# Fitting a nanobody to a Streptomyces chitinase

The target was a chitinase from Streptomyces, a chitin-degrading enzyme, and the sequence used may represent just one domain. The site considered here comprised several helical segments and their adjoining loops, with a mixture of aromatic, aliphatic and polar side chains.

Target sequence: HAGFGRRSGETHQRRRWQSAPGRPYKAAGDALGLNLLGNPWLVQNDSAVAWKTALWYWNTQKGPGSMTGHNAMVTGAGFGHTIRSINGSLECDGRNPAQVQSRVTAYQRFVQILGTSAGGNLYC

The binder was a 118-residue nanobody (VHH).

Starting sequence: QVQLQESGGGLVQAGGSLRLSCAASGSTSGIFGEGWYRQAPGKEREFVAAIFWDGSTDYADSVKGRFTISRDNAKNTVYLQMNSLKPEDTAVYYCAVLRLGYTAESYWGQGTQVTVSS

The two are predicted to dock like this:
Amino acid sequence: HAGFGRRSGETHQRRRWQSAPGRPYKAAGDALGLNLLGNPWLVQNDSAVAWKTALWYWNTQKGPGSMTGHNAMVTGAGFGHTIRSINGSLECDGRNPAQVQSRVTAYQRFVQILGTSAGGNLYC
Amino acid sequence: QVQLQESGGGLVQAGGSLRLSCAASGSTSGIFGEGWYRQAPGKEREFVAAIFWDGSTDYADSVKGRFTISRDNAKNTVYLQMNSLKPEDTAVYYCAVLRLGYTAESYWGQGTQVTVSS
């Protein structure tokens, strides 16, 4: 984290990337200097844009969840919170348990490959 | 794997109204919202309206106050109510799935023609 020095008590560097309720394409575009809402094909056709928007979302957006995917993992709240952030309104709370299971299964395989623990709270 | 089917286009006199429908089927993974775009002959495709997972909406300035986007979650269908239509609204209207991050699949339907006569 640490761009041009630390600012006590605030996350000034993260203000460019703070969560914006609604209009996720506009917020992502503003953060990346692109008109994504007007040109949604950039997310589809430009791999750098696709990865930057994914990373922006992971680090800044709660979506339908209570926390970002980043915060879910670094605080130990559990992989299920990441699912809720990404697509919780369509998958969590019994809405699509097969899709949730698919994400959990992939996560468990990846943590084995990386040699680390899956932690708790894997489901939503 | 999301499939989109637009309907509701047609010929209408200026000042008239139309309601477009976009029915979605297939995989719902990774969808943040739906939008409407339009393309007039010889022009680039342009944004019209979007509705997001939380119900919030956004509109192009040229349609604000005249068009309303809405979603029926039970039918997995998004609507575009178009009022006070003008000849410059003539275009093929496309429904789109709005995602962030990589996707290998097309987001677009086949489109529905809207023609506004003076």

All structures and effects on binding described here were computed, and none was measured. Numbering runs sequentially along each chain and follows no antibody scheme. Each variant was built from, and compared with, the best design so far, called the reference. The first reference was the starting nanobody, which could not be placed reliably on the target.

## R99K/T103V

The CDR3 changes R99K/T103V weakened the modelled interaction. One kept a positive charge and the other replaced a hydroxyl with a methyl group, but neither design had a dependable placement, so no contact could explain the loss.

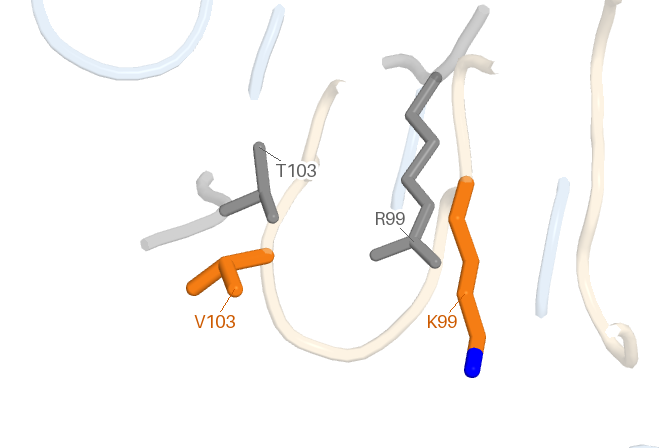
R99K/T103V, with the old binder laid onto the new pose, old side chains gray and new ones orange; target residues, blue elsewhere, are too distant to be drawn. The close-ups each come from a single predicted structure, whose polar contacts are dashed; the text counts only contacts that most of the models share.

## S29N/D58K/E105I

With S29N/D58K/E105I, one change in each CDR, the modelled interaction got weaker. The binder lost two acidic side chains and gained a basic one. Its position remained uncertain, leaving the cause unresolved.

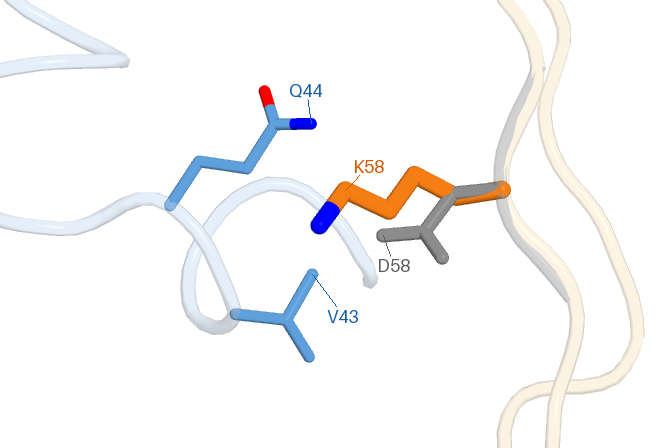
D58K near target V43 and Q44, with the old binder laid onto the new pose.

## S29T/S106R

S29T/S106R gave a weaker modelled interaction, and the starting sequence remained the reference. Adding a methyl group in CDR1 and a long cationic side chain in CDR3 produced no trustworthy interface to interpret.

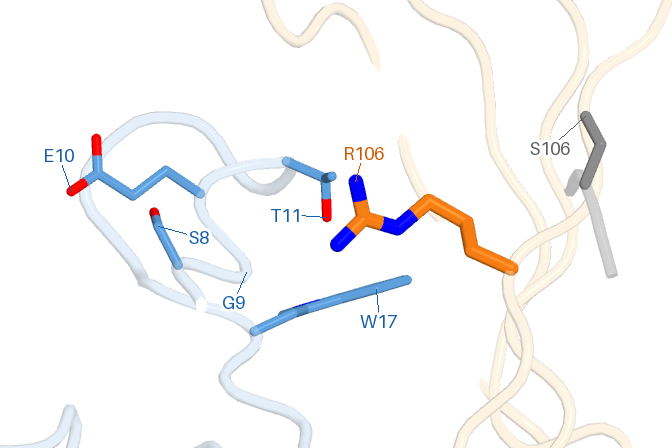
S106R with target S8, G9, E10, T11 and W17, the old binder superposed on the new pose.

## S29L

S29L alone strengthened the modelled interaction and was carried forward. The nanobody now had a credible placement, although its new CDR1 leucine only grazed target N87. So marginal a contact hardly explained the gain; leucine may have acted indirectly, through the shape of the loop.

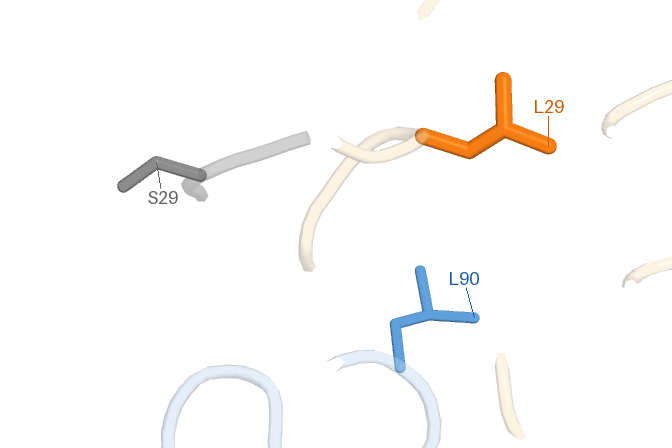
S29L beside target L90, with the old binder laid onto the new pose.

## F52S/Y102K/S106A

The modelled interaction grew stronger with F52S/Y102K/S106A, and this variant became the reference. In CDR2, F52 had rested against target R23, Y25 and L37, whereas the small serine only brushed R23 and P24. In CDR3, position 102 exchanged glancing contacts with target V43 and A50 for one with W51. Binder A106 lost the serine's side-chain hydrogen bond to target Q44 but kept the backbone bond and the packing.

The whole nanobody also shifted. Binder F32 reached target T53, framework R45 met target W41, and binder L100 traded target T53 for I86. Removing bulk may have allowed better seating, though no single change could be credited.

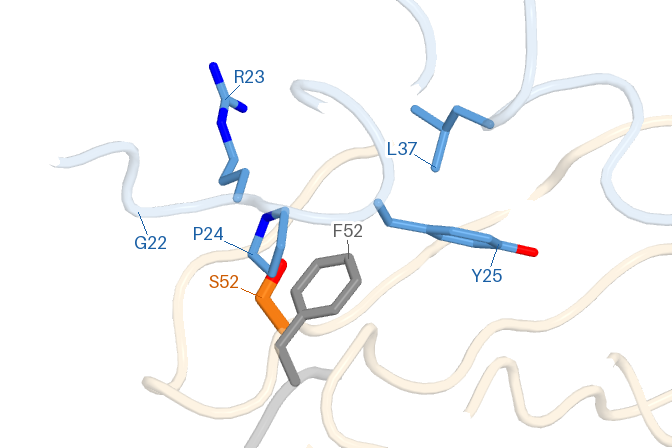
F52S alongside target G22, R23, P24, Y25 and L37.

## E34D/L100I

E34D/L100I made the modelled interaction stronger, and both changes were kept. Binder position 34 had no persistent target contact with either acid, and I100 lay against target A54, Y57 and I86 just as leucine had. The new contacts appeared in CDR1, where T28 met target N96 and L29 formed a backbone hydrogen bond to target N87. The shorter acid or the β-branched isoleucine may have adjusted how the loops sat.

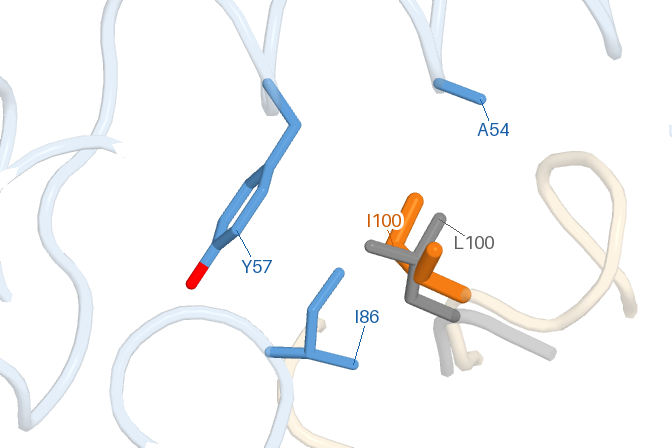
L100I with target A54, Y57 and I86.

## D54N/L98D

After D54N/L98D, the modelled interaction was much weaker. In the reference, D54 of CDR2 hydrogen-bonded to the backbone of target G22, and L98 of CDR3 leaned on target Y25 and P40. The variant had no reliable placement. Asparagine can still form hydrogen bonds, so a carboxylate facing those two rings seemed the likelier problem, but the changes were not separated.

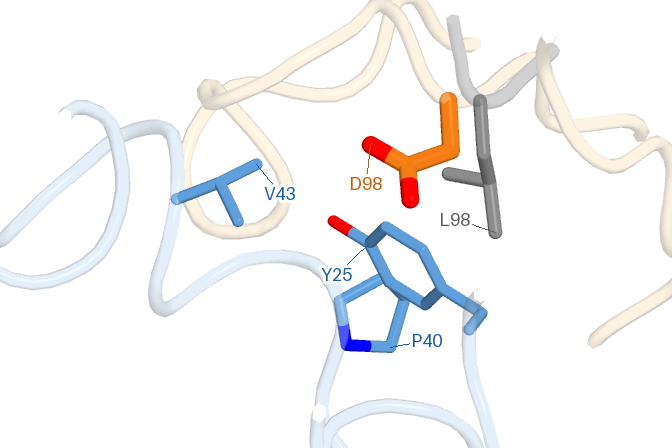
L98D with target Y25, P40 and V43, the variant laid onto the earlier design's pose.

## G30K/F32H

The CDR1 pair G30K/F32H sharply weakened the modelled interaction. Binder G30 had skimmed target N87 and L90, while F32 nestled among target P24, Y25, T53 and Y57; afterwards the orientation was uncertain. The smaller, more polar histidine may have suited that pocket poorly, or lysine may have disturbed a loop that depended on glycine's flexibility.

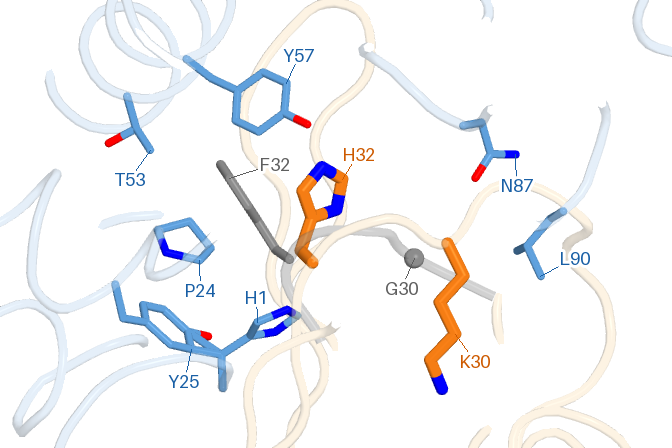
G30K/F32H with target residues including P24, Y25, T53, Y57, N87 and L90.

## D58L

D58L left the modelled interaction about the same and was not retained. This CDR2 aspartate had formed a salt bridge with target R23 and lain against both R23 and L37. Leucine kept only the L37 contact. Elsewhere, binder L98 moved from target P40 to V43, and binder T28 left target N96. The salt bridge appeared dispensable in this setting, perhaps because nonpolar contact compensated for it.

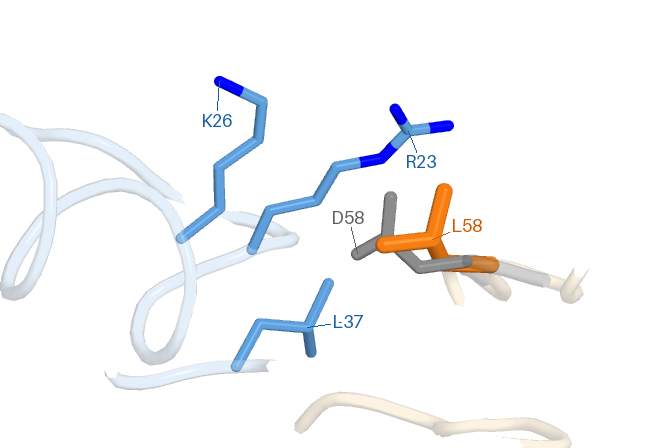
D58L near target R23, K26 and L37.

## I100K

The single change I100K produced a far weaker modelled interaction. Binder I100 had occupied the hydrophobic patch formed by target A54, Y57 and I86, and with lysine there was no longer a convincing arrangement. The probable cost was stripping water from a charged amine on a surface that offered it no countercharge.

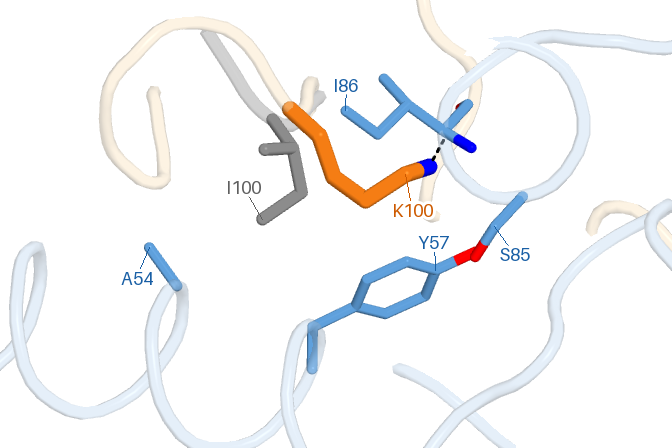
I100K with target A54, Y57, S85 and I86.

## L29F/F32W/S52K

Combining L29F/F32W/S52K greatly weakened the modelled interaction. Binder L29 had made its backbone bond to target N87, F32 had filled its pocket, and S52 had sat lightly against target G22, R23 and P24. All three replacements were larger, and the variant could not be positioned with confidence. Crowding was plausible, but its source was unclear.

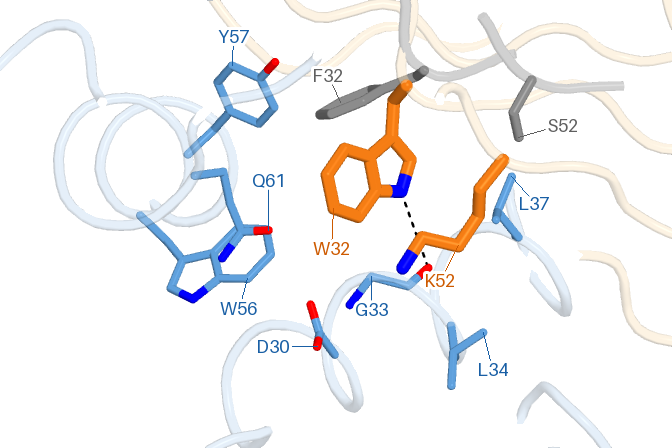
F32W/S52K with target D30, G33, L34, L37, W56, Y57 and Q61.

## W53F/L98R/A106G

For W53F/L98R/A106G, the modelled interaction became much weaker. Binder W53 had covered target G63 and P64, L98 had contacted target Y25 and P40, and A106 had held target Q44 through packing and a backbone bond. No dependable placement survived. As with L98D, charge at position 98 was a suspect, although the smaller ring or more flexible backbone could also have contributed.

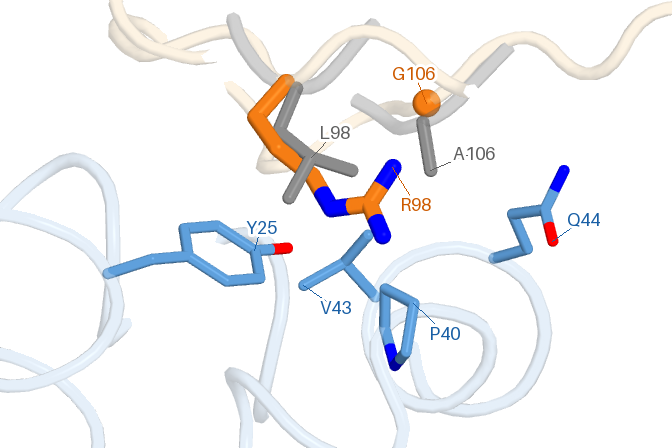
L98R/A106G with target Y25, P40, V43 and Q44, the variant laid onto the earlier design's pose.

## G33L/A106V

G33L/A106V strengthened the modelled interaction, giving a new reference. Where glycine had made no lasting contact, L33 in CDR1 reached target Y25 and L37. Binder V106 gave up the backbone bond to target Q44 but lay against both V43 and Q44.

CDR2 engaged more closely too: A50 met target Y25, S56 met target R23, and S52 hydrogen-bonded to the R23 backbone. Meanwhile, binder L98 lost target Y25 and P40. Both changes added aliphatic surface, which probably filled spare room at the interface, though their separate contributions were unknown.

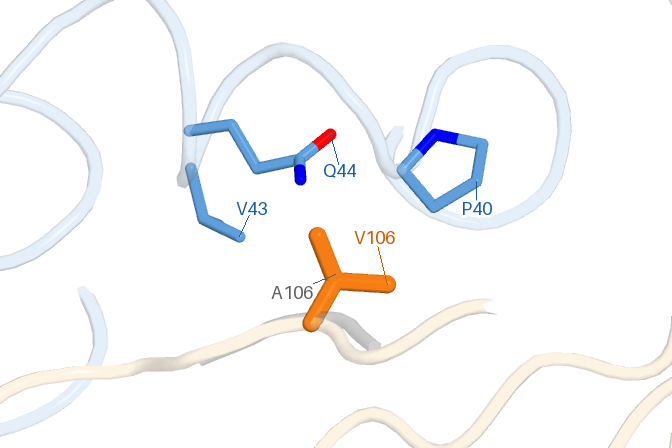
A106V beside target P40, V43 and Q44.

## D58L/I100Y

A far weaker modelled interaction followed D58L/I100Y, and the placement became unreliable. Tyrosine may have been too large or polar for the patch of target A54, Y57 and I86 that held binder I100. Yet the earlier neutral result did not clear D58L. By now, binder D58 formed salt bridges with target R23 and K26, hydrogen-bonded to Y25, and rested against Y25 and L37, so it had more to lose.

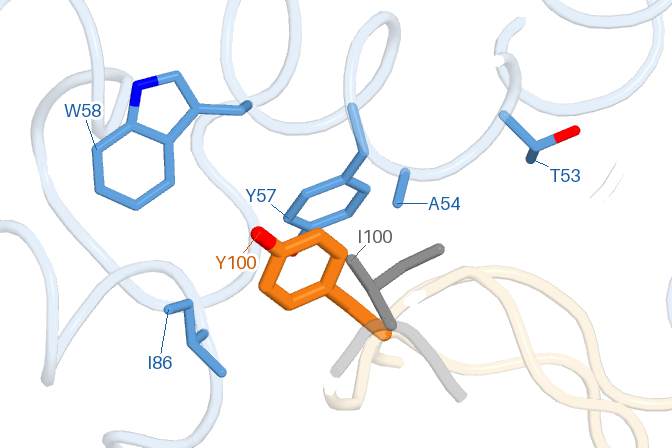
I100Y with target T53, A54, Y57, W58 and I86.

## T57S/I100F

T57S/I100F weakened the modelled interaction substantially. Binder T57 had only grazed target R23 and Y25, and serine still brushed R23. Binder F100 kept target A54 and Y57 but contacted T53 in place of I86. In CDR1, I31 also lost target I86, while T28 lost its hydrogen bond to target N87 and its contact with N96. This suggested that the ring displaced the neighbouring loop, though a contribution from T57S could not be excluded.

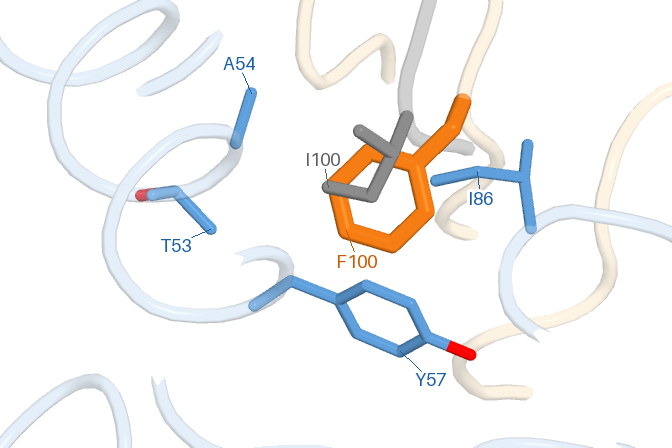
I100F with target T53, A54, Y57 and I86.

## S27K/F32G

With S27K/F32G, the modelled interaction got much weaker. Binder K27 turned a faint contact with target Q99 into a hydrogen bond. However, F32 had been enclosed by target P24, Y25, A28, L36, T53, W56 and Y57, and glycine maintained none of those contacts.

Binder S52 gained target P24 but lost its bond to R23, binder W53 gained target Y57 and Q61, and binder T28 lost target N87 and N96. The emptied pocket most likely outweighed everything gained.

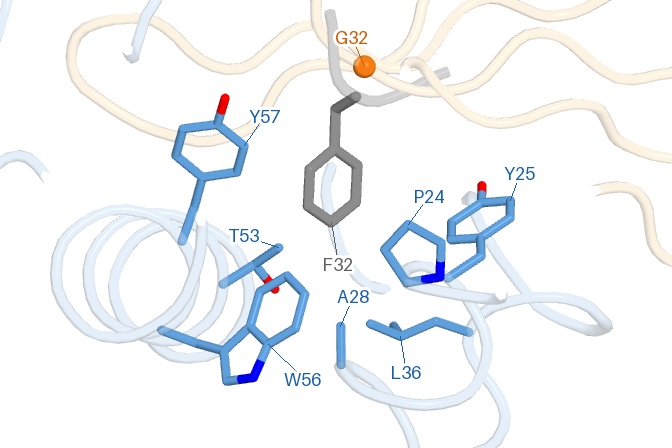
F32G amid target P24, Y25, A28, L36, T53, W56 and Y57.

## S29L/G33L/E34D/F52S/L100I/Y102K/S106V

The best design was the G33L/A106V variant, which differed from the start by S29L/G33L/E34D/F52S/L100I/Y102K/S106V. Its modelled interaction was far stronger than the starting nanobody's, although the interface was predicted with only moderate confidence.

Final sequence: QVQLQESGGGLVQAGGSLRLSCAASGSTLGIFLDGWYRQAPGKEREFVAAISWDGSTDYADSVKGRFTISRDNAKNTVYLQMNSLKPEDTAVYYCAVLRIGKTAEVYWGQGTQVTVSS

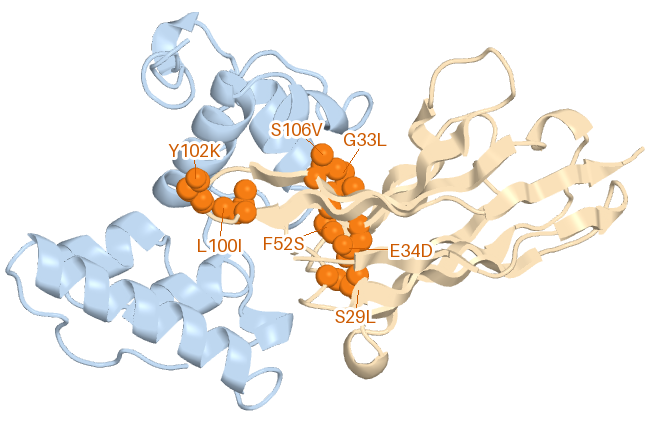
The final complex, with the target pale blue, the binder pale orange and side chains that differ from the start shown as orange spheres.

The predictions favoured a closely fitted hydrophobic centre. This meant phenylalanine at binder position 32, in the pocket lined by target Y25, W56 and Y57, and a branched aliphatic residue at 100, against target A54, Y57 and I86. Binder L33 and V106, favoured as a pair, extended that surface over target Y25, L37 and V43. Leucine at binder position 29 helped for reasons the contacts left unclear.

Around this centre, the favoured design made polar contacts: binder T28 with target N87, a small S52 and D54 with the backbone of target R23 and G22, and acidic D58 with target R23 and K26, although leucine had earlier been tolerated at 58. Binder A104 and framework Y37, F47 and W108 also lined the interface but were never varied.

The clearest thing to avoid, by these predictions, was lysine at binder position 100. Evidence from combined changes also argued against aromatic rings at 100, either charge at 98, and replacing F32 with glycine, histidine or tryptophan.